Biochemist: The surface this antibody covers is a helical patch with a short connecting loop, rich in charged residues of both signs but with a small, uncharged spot among them. It belongs to a maleylpyruvate isomerase N-terminal domain-containing protein from Actinomycetes.
Target: MMIFGPAIDTRPLFPRERRALLDLLGSLDPRDWARPTVCPGWNVHDVVGHVLNDYLRRLSGSRDGHGGAIFVGDETLPAYLARTNEEFVRAIRQCSPQVMIELLAHLGPKLDAL
Starting antibody, heavy then light chain: VH: DVQLQESGPSLVKPSQTLSLTCSVTGDSITTSFWSWIRKFPGNRLEYMGFVSLSGSTEYNPSLKSRISITRDTSKNQYYLDLNSVTTEDTATYYCANLRRFYWGQGTLVTVSA VL: DIVLTQSPATLSVTPGNSVSLSCRASQSVSHKLHWYQQKSHESPRLLIKYADYLDSGIPSRFSGSGSGTDFTLSINSVETEDFGMYFCQQDYGLLATFGGGTKLEIK

This is the structural model for those sequences.
């Protein structure tokens, strides 16, 4: 199974950069989370959800060896990634910013151990 | 429900260090920003500083190097140390989370000989 | 740091009348301005968050408006329980700051 990162950097964050990210996210108010980003169709909440998806994919795939979502039809790798990224982002919209921050903080050290 | 409770001495002598504890229940201190604020006689509020969810700190420049805010995540507590106090440090001290709008009940600390 | 200037310092009002309290910031704080009420020997009570969002459980006679540098807390038909101190607080800067307060007292 090939793992391909999105346009956003998929490399693991160093612990120092993660601490700065968490402090930034913890400082955002409700209006900040709803602001559009350079990623069309994704606000700040969506981009953070996508970062969380990267954490989950790296732990689940690289550490645990779990196969990801299957390709559908004759889907290309770029189409597969676009579809699965969008699916996760839409699904995680039900999570509050607080829960996403907690998950990033919890999972981040596990990524460092890879 | 999140609750914050200040504890520590109510009387401190000039030149000593004022040390207070904030005990937090109902939320983890690793998930948000945690602050100390004081209210002087005459009803002026002064923001003193914070410890962040990552453990980073920032302090009011007027308190310069006299202030230290620390935390113990295993006890879910954070602390205020204010060095070299004078009678001008007499105030009611609050711990607070200003992002989620939680306040402790406040503790009056008097600095006098 | 960001200075918040509240006016007037004291506001005397007869219950039933409406009042407005002003908070002016030394630089833009966007909408990151909150209003608190504080009565003697109590902790601050949040009234309005993010300039104009009424906090849960606060009577609808309270409202907030403004953005940037000029903010107003309005109390429509003041009740006797409303007397006390009112503070604005910003969280736009790295460190929060508070206004000097407005005392609302019975005329």
């Amino acid at each position: 199974m090939m793992i391909f990162g999105p346009a956003i950097d998929t490399r693991p964050l160093f612990p120092r950069e993660r601490r700065a990210l968490l402090d930034l996210l913890g400082s955002l108010d409700p209006r900040d989370w709803a602001r559009p980003t350079v990623c069309p169709g994704w606000n700040v909440h969506d981009v953070v959800g996508h970062v969380l998806n990267d954490y989950l994919r790296r732990l689940s795939g690289s550490r645990d060896g779990h196969g990801g979502a299957i390709f559908v039809g004759d889907e290309t790798l770029p189409a597969y990634l676009a579809r699965t990224n969008e699916e996760f982002v839409r699904a995680i919209r039900q999570c509050s910013p607080q829960v996403m921050i907690e998950l990033l903080a919890h999972l981040g050290p596990k990524l460092d151990a890879l | 429900d999140v609750q914050l409770q200040e504890s520590g001495p109510s009387l401190v002598k000039p030149s000593q260090t004022l040390s207070l504890t904030c005990s937090v229940t109902g939320d983890s201190i690793t998930t948000s920003f945690w602050s100390w604020i004081r209210k002087f006689p005459g009803n002026r509020l002064e923001y003193m500083g914070f410890v962040s969810l990552s453990g980073s700190t920032e302090y009011n420049p007027s308190l310069k190097s006299r202030i230290s805010i620390t935390r113990d995540t295993s006890k879910n507590q954070y602390y205020l140390d204010l060095n070299s106090v004078t009678t001008e440090d007499t105030a009611t001290y609050y711990c607070a989370n200003l992002r989620r709008f939680y306040w402790g009940q406040g503790t009056l600390v008097t600095v006098s000989a | 740091d960001i200075v918040l200037t509240q006016s007037p310092a004291t506001l005397s009002v007869t219950p039933g009348n409406s009042v407005s309290l002003s908070c002016r910031a030394s630089q833009s704080v966007s909408h990151k301005l909150h209003w608190y009420q504080q009565k003697s020997h109590e902790s601050p009570r949040l009234l309005i968050k993010y300039a104009d969002y009424l906090d849960s459980g606060i009577p609808s006679r309270f409202s907030g408006s403004g953005s940037g540098t000029d903010f107003t807390l309005s109390i429509n038909s003041v009740e006797t329980e409303d007397f006390g101190m009112y503070f604005c607080q910003q969280d736009y800067g790295l460190l929060a700051t508070f206004g000097g307060g407005t005392k609302l007292e019975i005329k």
What sits where?

Structural biologist: Numbering runs sequentially along each chain. The heavy chain covers target Arg19, Leu22, Asp23, Gly26 and Ser27, and reaches Gln98 and Glu102 on another helix. The light chain covers target Asp29 to Asp32. All of this is computed, not measured: a structure prediction model supplies the poses, and each effect comes from comparing how it scores the interfaces.

Biochemist: The first variant pairs heavy Phe33 to Met with light Tyr50 to Leu. Heavy Phe33, in CDR-H1, lies against target Asp23, Gly26 and Ser27; light Tyr50, in CDR-L2, covers Asp29 and Pro30. What happens when both rings go?

Structural biologist: The variant is expected to be a much weaker binder, so the starting antibody remains the running best. The model no longer settles on a pose it trusts, leaving no new contacts to read. Losing two aromatic faces at once may be the cause, but the pair can't say which loss matters more.

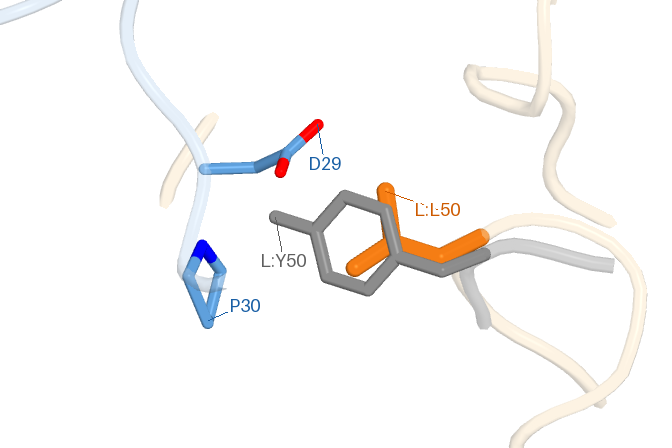
Light Tyr50 to Leu beside target Asp29 and Pro30, with the old side chain in gray, the new one in orange and the target in blue. Dashes in these pictures mark polar contacts in a single prediction; some don't hold up in repeat predictions, and the text doesn't count them.

Biochemist: Next, heavy Phe33 to Trp keeps an aromatic ring against Asp23, Gly26 and Ser27, but a larger one. Light Tyr50 to Ser comes with it, replacing the ring over Asp29 and Pro30 with a small polar group.

Structural biologist: This pair is predicted to diminish binding severely, and it is not carried forward. Again the placement is too uncertain to interpret. Trp may be too bulky beside Gly26 and Ser27, and Ser too small to cover Pro30, but the two effects can't be separated.

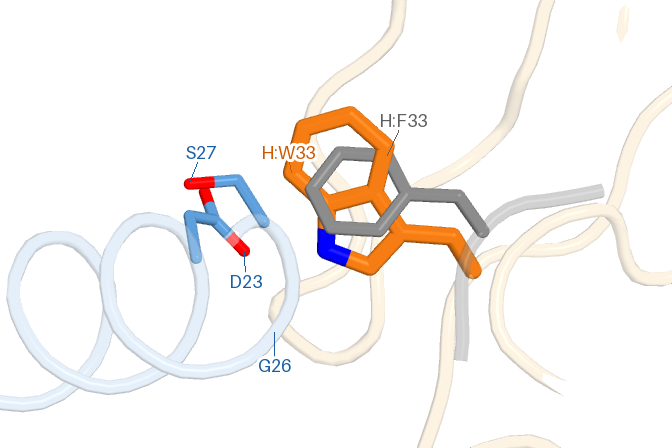
Heavy Phe33 to Trp, shown with target Asp23, Gly26 and Ser27.

Biochemist: Now to CDR-H2. Heavy Leu53 to Glu changes a residue resting on target Leu22 and Asp23, while heavy Ser56 to Thr alters one that only grazes Asp23.

Structural biologist: The predicted effect is strongly negative, and the running best is unchanged. No dependable interface comes out of the model. An acidic side chain placed near acidic Asp23, where a greasy one sat, is a plausible reason, though the Thr edit travels with it.

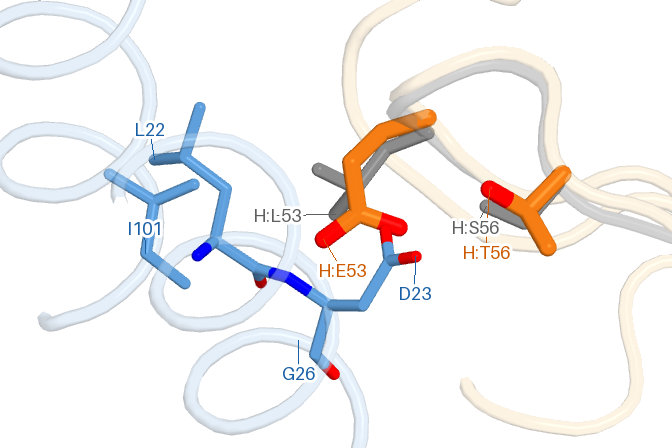
Heavy Leu53 to Glu and heavy Ser56 to Thr, laid onto the earlier design's pose near target Leu22, Asp23, Gly26 and Ile101.

Biochemist: Could a positive charge suit Asp23? Heavy Phe33 to Lys tests that where the ring meets Asp23, Gly26 and Ser27. It is joined by heavy Arg100 to Asn in CDR-H3, where Arg makes only slight contact with target Gln98.

Structural biologist: The variant is predicted to be highly deleterious, so both edits are dropped. The model can't place the antibody with confidence. Opposite charge alone apparently doesn't make up for the lost aromatic surface, if heavy position 33 is the cause; the Asn edit clouds that reading.

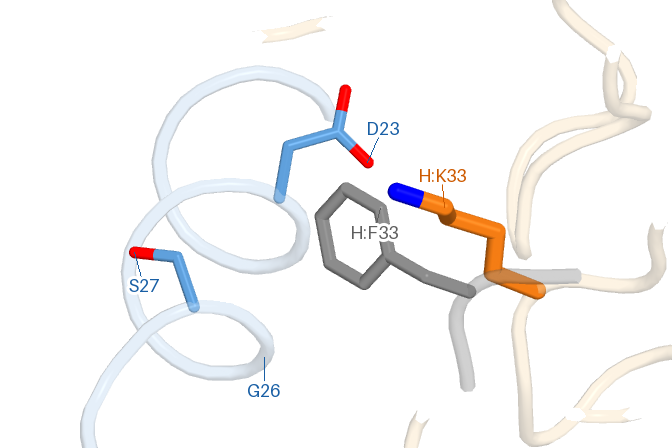
Heavy Phe33 to Lys, facing target Asp23, Gly26 and Ser27.

Biochemist: Take heavy Arg100 by itself, then, and change it to Lys. The positive charge stays, and the starting contact is that same light touch on Gln98.

Structural biologist: This edit is expected to give a stronger binder, and it becomes the running best. Yet Lys100 touches Gln98 as faintly as Arg did, so the contacts don't explain the gain.

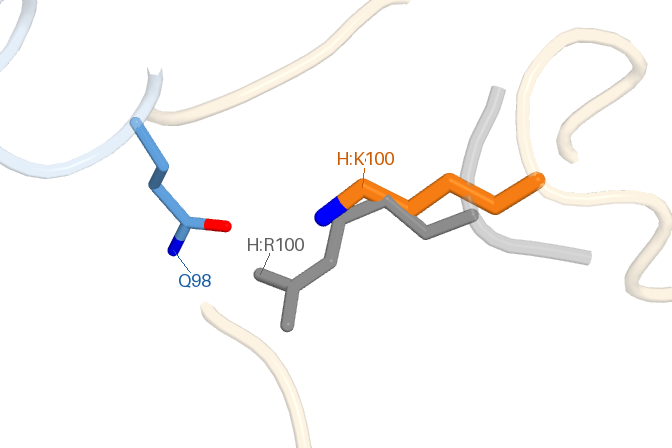
Heavy Arg100 to Lys, next to target Gln98.

Biochemist: With heavy Lys100 in place, what about heavy Leu53 to Tyr? Leu53 sits against Leu22 and Asp23, and Tyr would offer a larger, aromatic surface.

Structural biologist: It is predicted to diminish binding by a wide margin, and Leu53 stays. The pose becomes unreliable. Size is the likely problem: the site that holds Leu may not have room for a bulky ring.

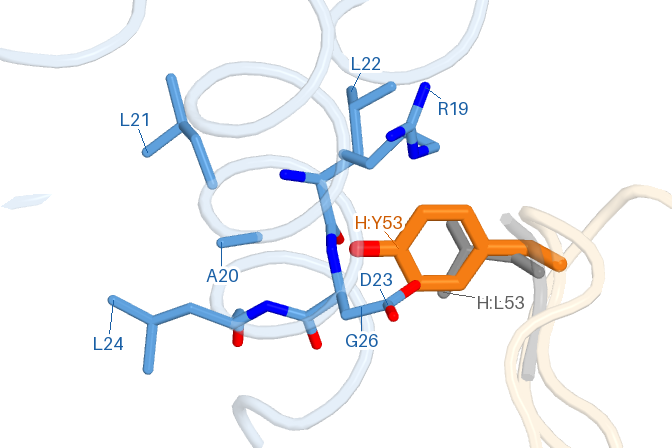
Heavy Leu53 to Tyr, laid onto the earlier design's pose, with target Arg19 through Asp23, Leu24 and Gly26.

Biochemist: Back to heavy position 33, this time alone: Phe33 to Asn. The ring over Asp23, Gly26 and Ser27 gives way to a short polar side chain.

Structural biologist: The variant is expected to be a far weaker binder, and the running best holds. Once more the model offers no trustworthy arrangement. Since nothing else changes, the loss belongs to this position, probably because Asn is too small and polar to replace the ring's contact.

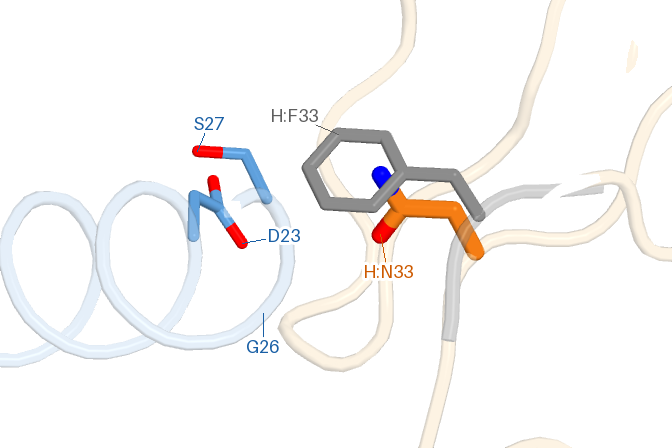
Heavy Phe33 to Asn, with target Asp23, Gly26 and Ser27.

Biochemist: On the light chain, Ser30 in CDR-L1 lies near target Arg35 but hardly meets it. The edit is Ser30 to Glu.

Structural biologist: The predicted effect is positive, so light Glu30 joins heavy Lys100 in the running best. Glu30 now forms a salt bridge with Arg35. Opposite charges in reach of each other are the natural explanation.

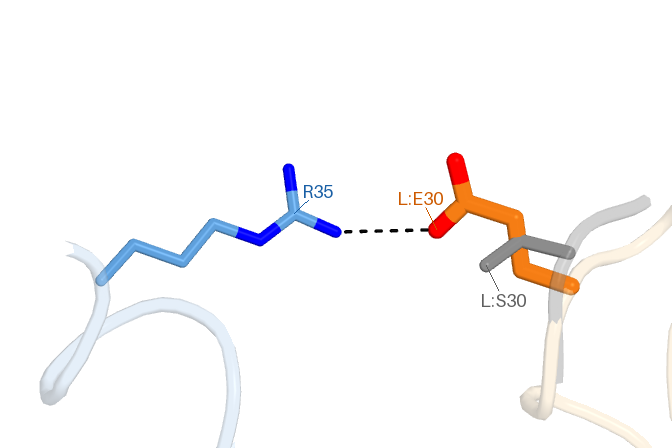
Light Ser30 to Glu, opposite target Arg35.

Biochemist: In this new running best, heavy Ser56 hydrogen-bonds to Asp23, a firmer contact than it had at the start. What does heavy Ser56 to Tyr do there?

Structural biologist: It is predicted to be deleterious, and Ser56 is kept. Tyr56 only skims Asp23, and the hydrogen bond is gone. That loss probably contributes, with the larger ring a poor substitute for a small hydroxyl.

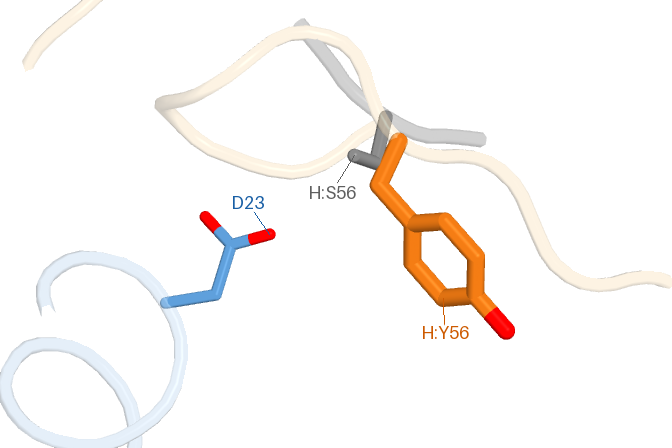
Heavy Ser56 to Tyr, close to target Asp23.

Biochemist: Its neighbor heavy Ser54 is more deeply involved. It touches Arg19 and hydrogen-bonds to Asp23 through both its backbone and its side chain. The edit is Ser54 to Tyr.

Structural biologist: Here binding is predicted to drop sharply, so the edit is discarded. The model loses its confident pose altogether. A bulky ring where a small residue sits close to the target probably disrupts the fit.

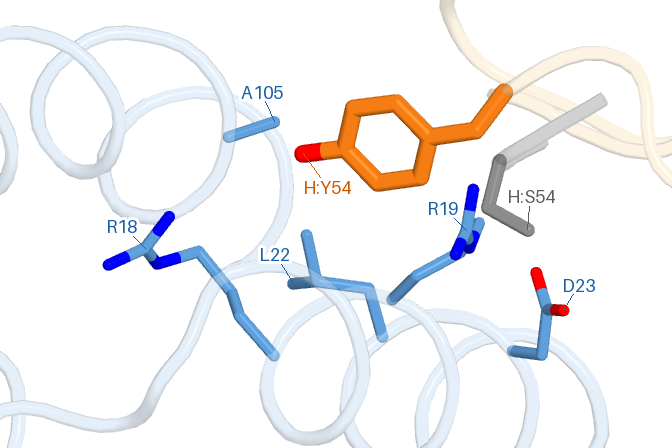
Heavy Ser54 to Tyr, among target Arg18, Arg19, Leu22, Asp23 and Ala105.

Biochemist: Now a pair: heavy Phe33 to Tyr, which adds a hydroxyl to the ring over Asp23, Gly26 and Ser27, and light Asp91 to Gln in CDR-L3, where Asp91 has no steady contact with the target.

Structural biologist: Together they are expected to make a stronger binder, and both enter the running best. Tyr33 keeps all of Phe's contacts and adds a side-chain hydrogen bond to the backbone of Asp23. Light Gln91 still touches nothing steadily. Elsewhere, heavy Leu53 now meets Gly26, while heavy Ser56 loses its hydrogen bond to Asp23. The new bond at Tyr33 is a plausible source of the gain, but neither edit is tested alone.

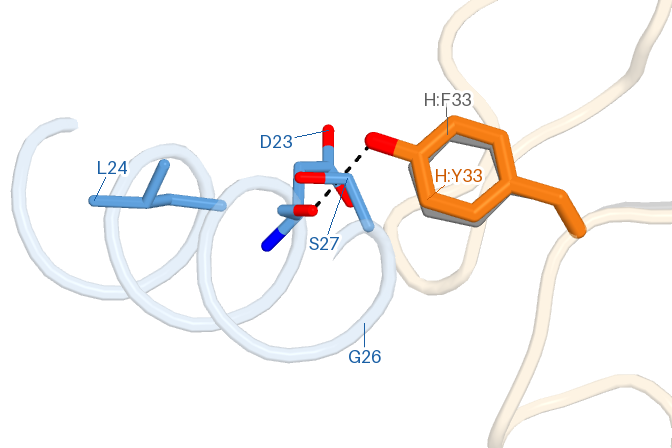
Heavy Phe33 to Tyr, with target Asp23, Leu24, Gly26 and Ser27.

Biochemist: Heavy Leu53 now rests on Leu22 and Gly26. Suppose it becomes Gln, similar in length but polar.

Structural biologist: The variant is predicted to be strongly deleterious, and Leu53 remains. This time there is a contact to read: Gln53 stays against Leu22 and even hydrogen-bonds to its backbone, but no longer reaches Gly26. A polar group seems a poor trade for Leu's nonpolar one, even with a hydrogen bond gained.

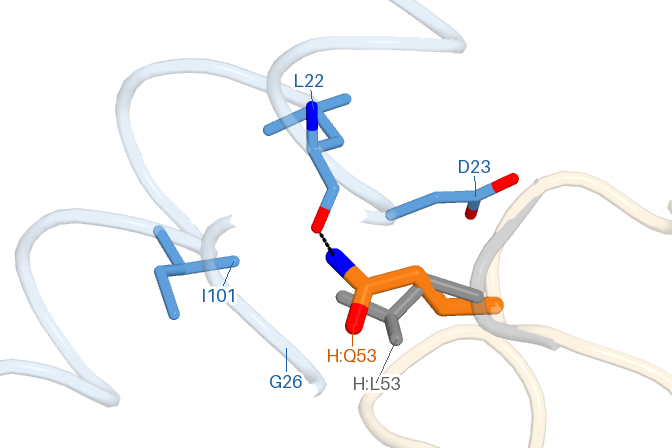
Heavy Leu53 to Gln, by target Leu22, Asp23, Gly26 and Ile101.

Biochemist: Light Tyr50 gets a test of its own: Tyr50 to Glu, where the ring covers Asp29 and Pro30.

Structural biologist: It is expected to be a weaker binder, so Tyr50 stays. Glu50 still lies against Asp29 but loses Pro30. It also sets one negative charge beside another, which likely explains the loss.

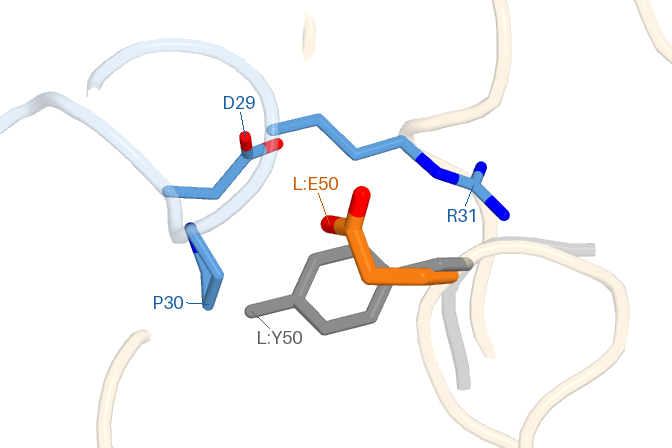
Light Tyr50 to Glu, near target Asp29, Pro30 and Arg31.

Biochemist: The next variant returns heavy Lys100, now hydrogen-bonded to Gln98, to Arg. It also changes light His31 to Ile; His31 hydrogen-bonds to Asp29 and lies against Arg31.

Structural biologist: The predicted effect is negative, and the running best keeps both residues. Arg100 holds the bond to Gln98 and touches it more fully, whereas Ile31 keeps Arg31 but loses the bond to Asp29. A nonpolar side chain can't replace that bond, which may account for the drop, though the edits are not separated.

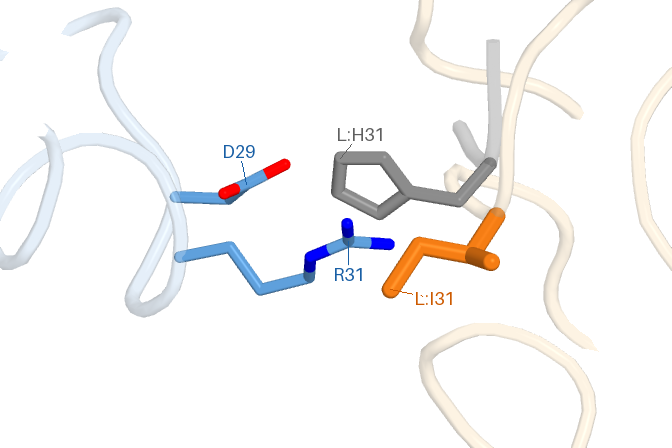
Light His31 to Ile, with target Asp29 and Arg31.

Biochemist: And light Glu30, the partner of Arg35? The edit is Glu30 to Gly, which removes the side chain entirely.

Structural biologist: That is predicted to diminish binding, so Glu30 is retained. Gly30 has no steady contact with the target, and the salt bridge disappears. This agrees with the earlier gain from Ser to Glu: a negative charge seems to suit Arg35.

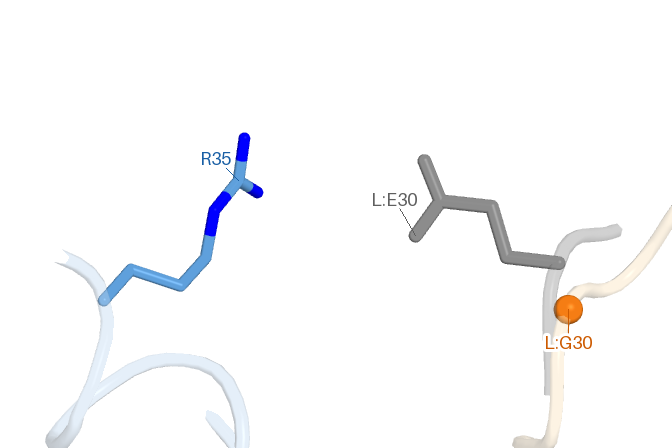
Light Glu30 to Gly, across from target Arg35.

Biochemist: In CDR-H3, heavy Arg99 lies on Ser27 and its side chain hydrogen-bonds to the backbone there. What follows from Arg99 to Ser?

Structural biologist: A much weaker binder is expected, and Arg99 stays. Ser99 merely brushes Gly26, with the contact to Ser27 gone. Ser is probably too short to do Arg's work.

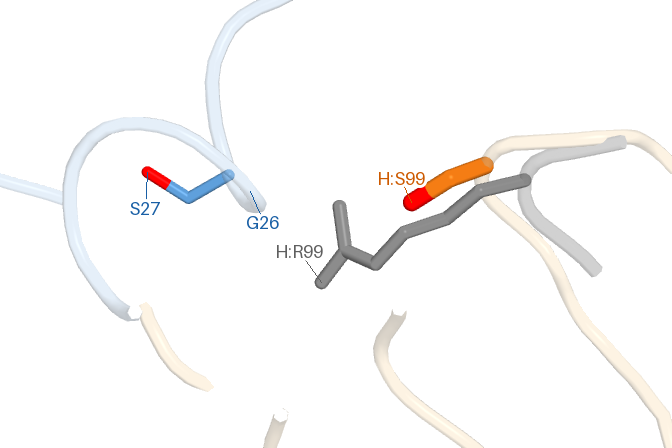
Heavy Arg99 to Ser, beside target Gly26 and Ser27.

Biochemist: So which design comes out on top?

Structural biologist: The one carrying heavy Phe33 to Tyr, heavy Arg100 to Lys, light Ser30 to Glu and light Asp91 to Gln. It is predicted to bind far more strongly than the starting antibody, though whether it really binds is unknown.
Best design, heavy then light chain: VH: DVQLQESGPSLVKPSQTLSLTCSVTGDSITTSYWSWIRKFPGNRLEYMGFVSLSGSTEYNPSLKSRISITRDTSKNQYYLDLNSVTTEDTATYYCANLRKFYWGQGTLVTVSA VL: DIVLTQSPATLSVTPGNSVSLSCRASQSVEHKLHWYQQKSHESPRLLIKYADYLDSGIPSRFSGSGSGTDFTLSINSVETEDFGMYFCQQQYGLLATFGGGTKLEIK

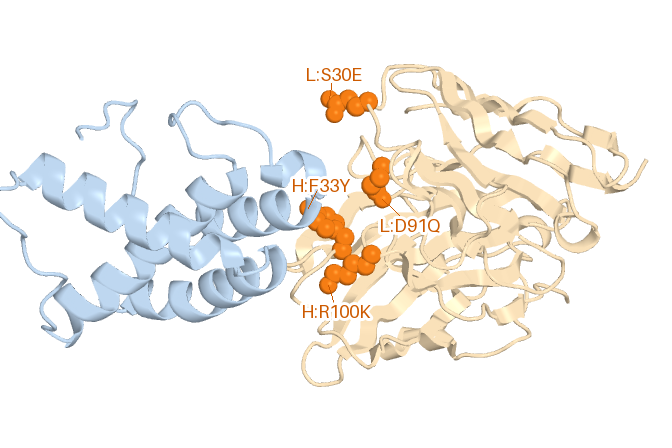
The whole complex, with the target in pale blue, the antibody in pale orange and the side chains that differ from the start as orange spheres.

Biochemist: What, then, does this target want from a binder?

Structural biologist: The predictions favor an aromatic ring of moderate size at heavy 33, over Asp23, Gly26 and Ser27. Phe serves and Tyr may serve better, while Asn fails alone and Met, Trp and Lys fail in pairs. Heavy 53 favors Leu against Leu22 and Gly26; Tyr and Gln each do badly there, as does Glu in a pair. Heavy 54 and 56 favor small Ser near Asp23, and Tyr is unfavorable at both. Heavy 99 favors a long Arg reaching Ser27. At heavy 100, Lys is preferred over Arg, for reasons the contacts don't show.

On the light chain, position 30 favors acidic Glu opposite Arg35. Position 50 favors Tyr over Asp29 and Pro30, and His31 looks worth keeping, though its only test is in a pair. The things to avoid are negative charge facing Asp23 or Asp29, bulk where Ser sits close to the target, and polar replacements for Leu53.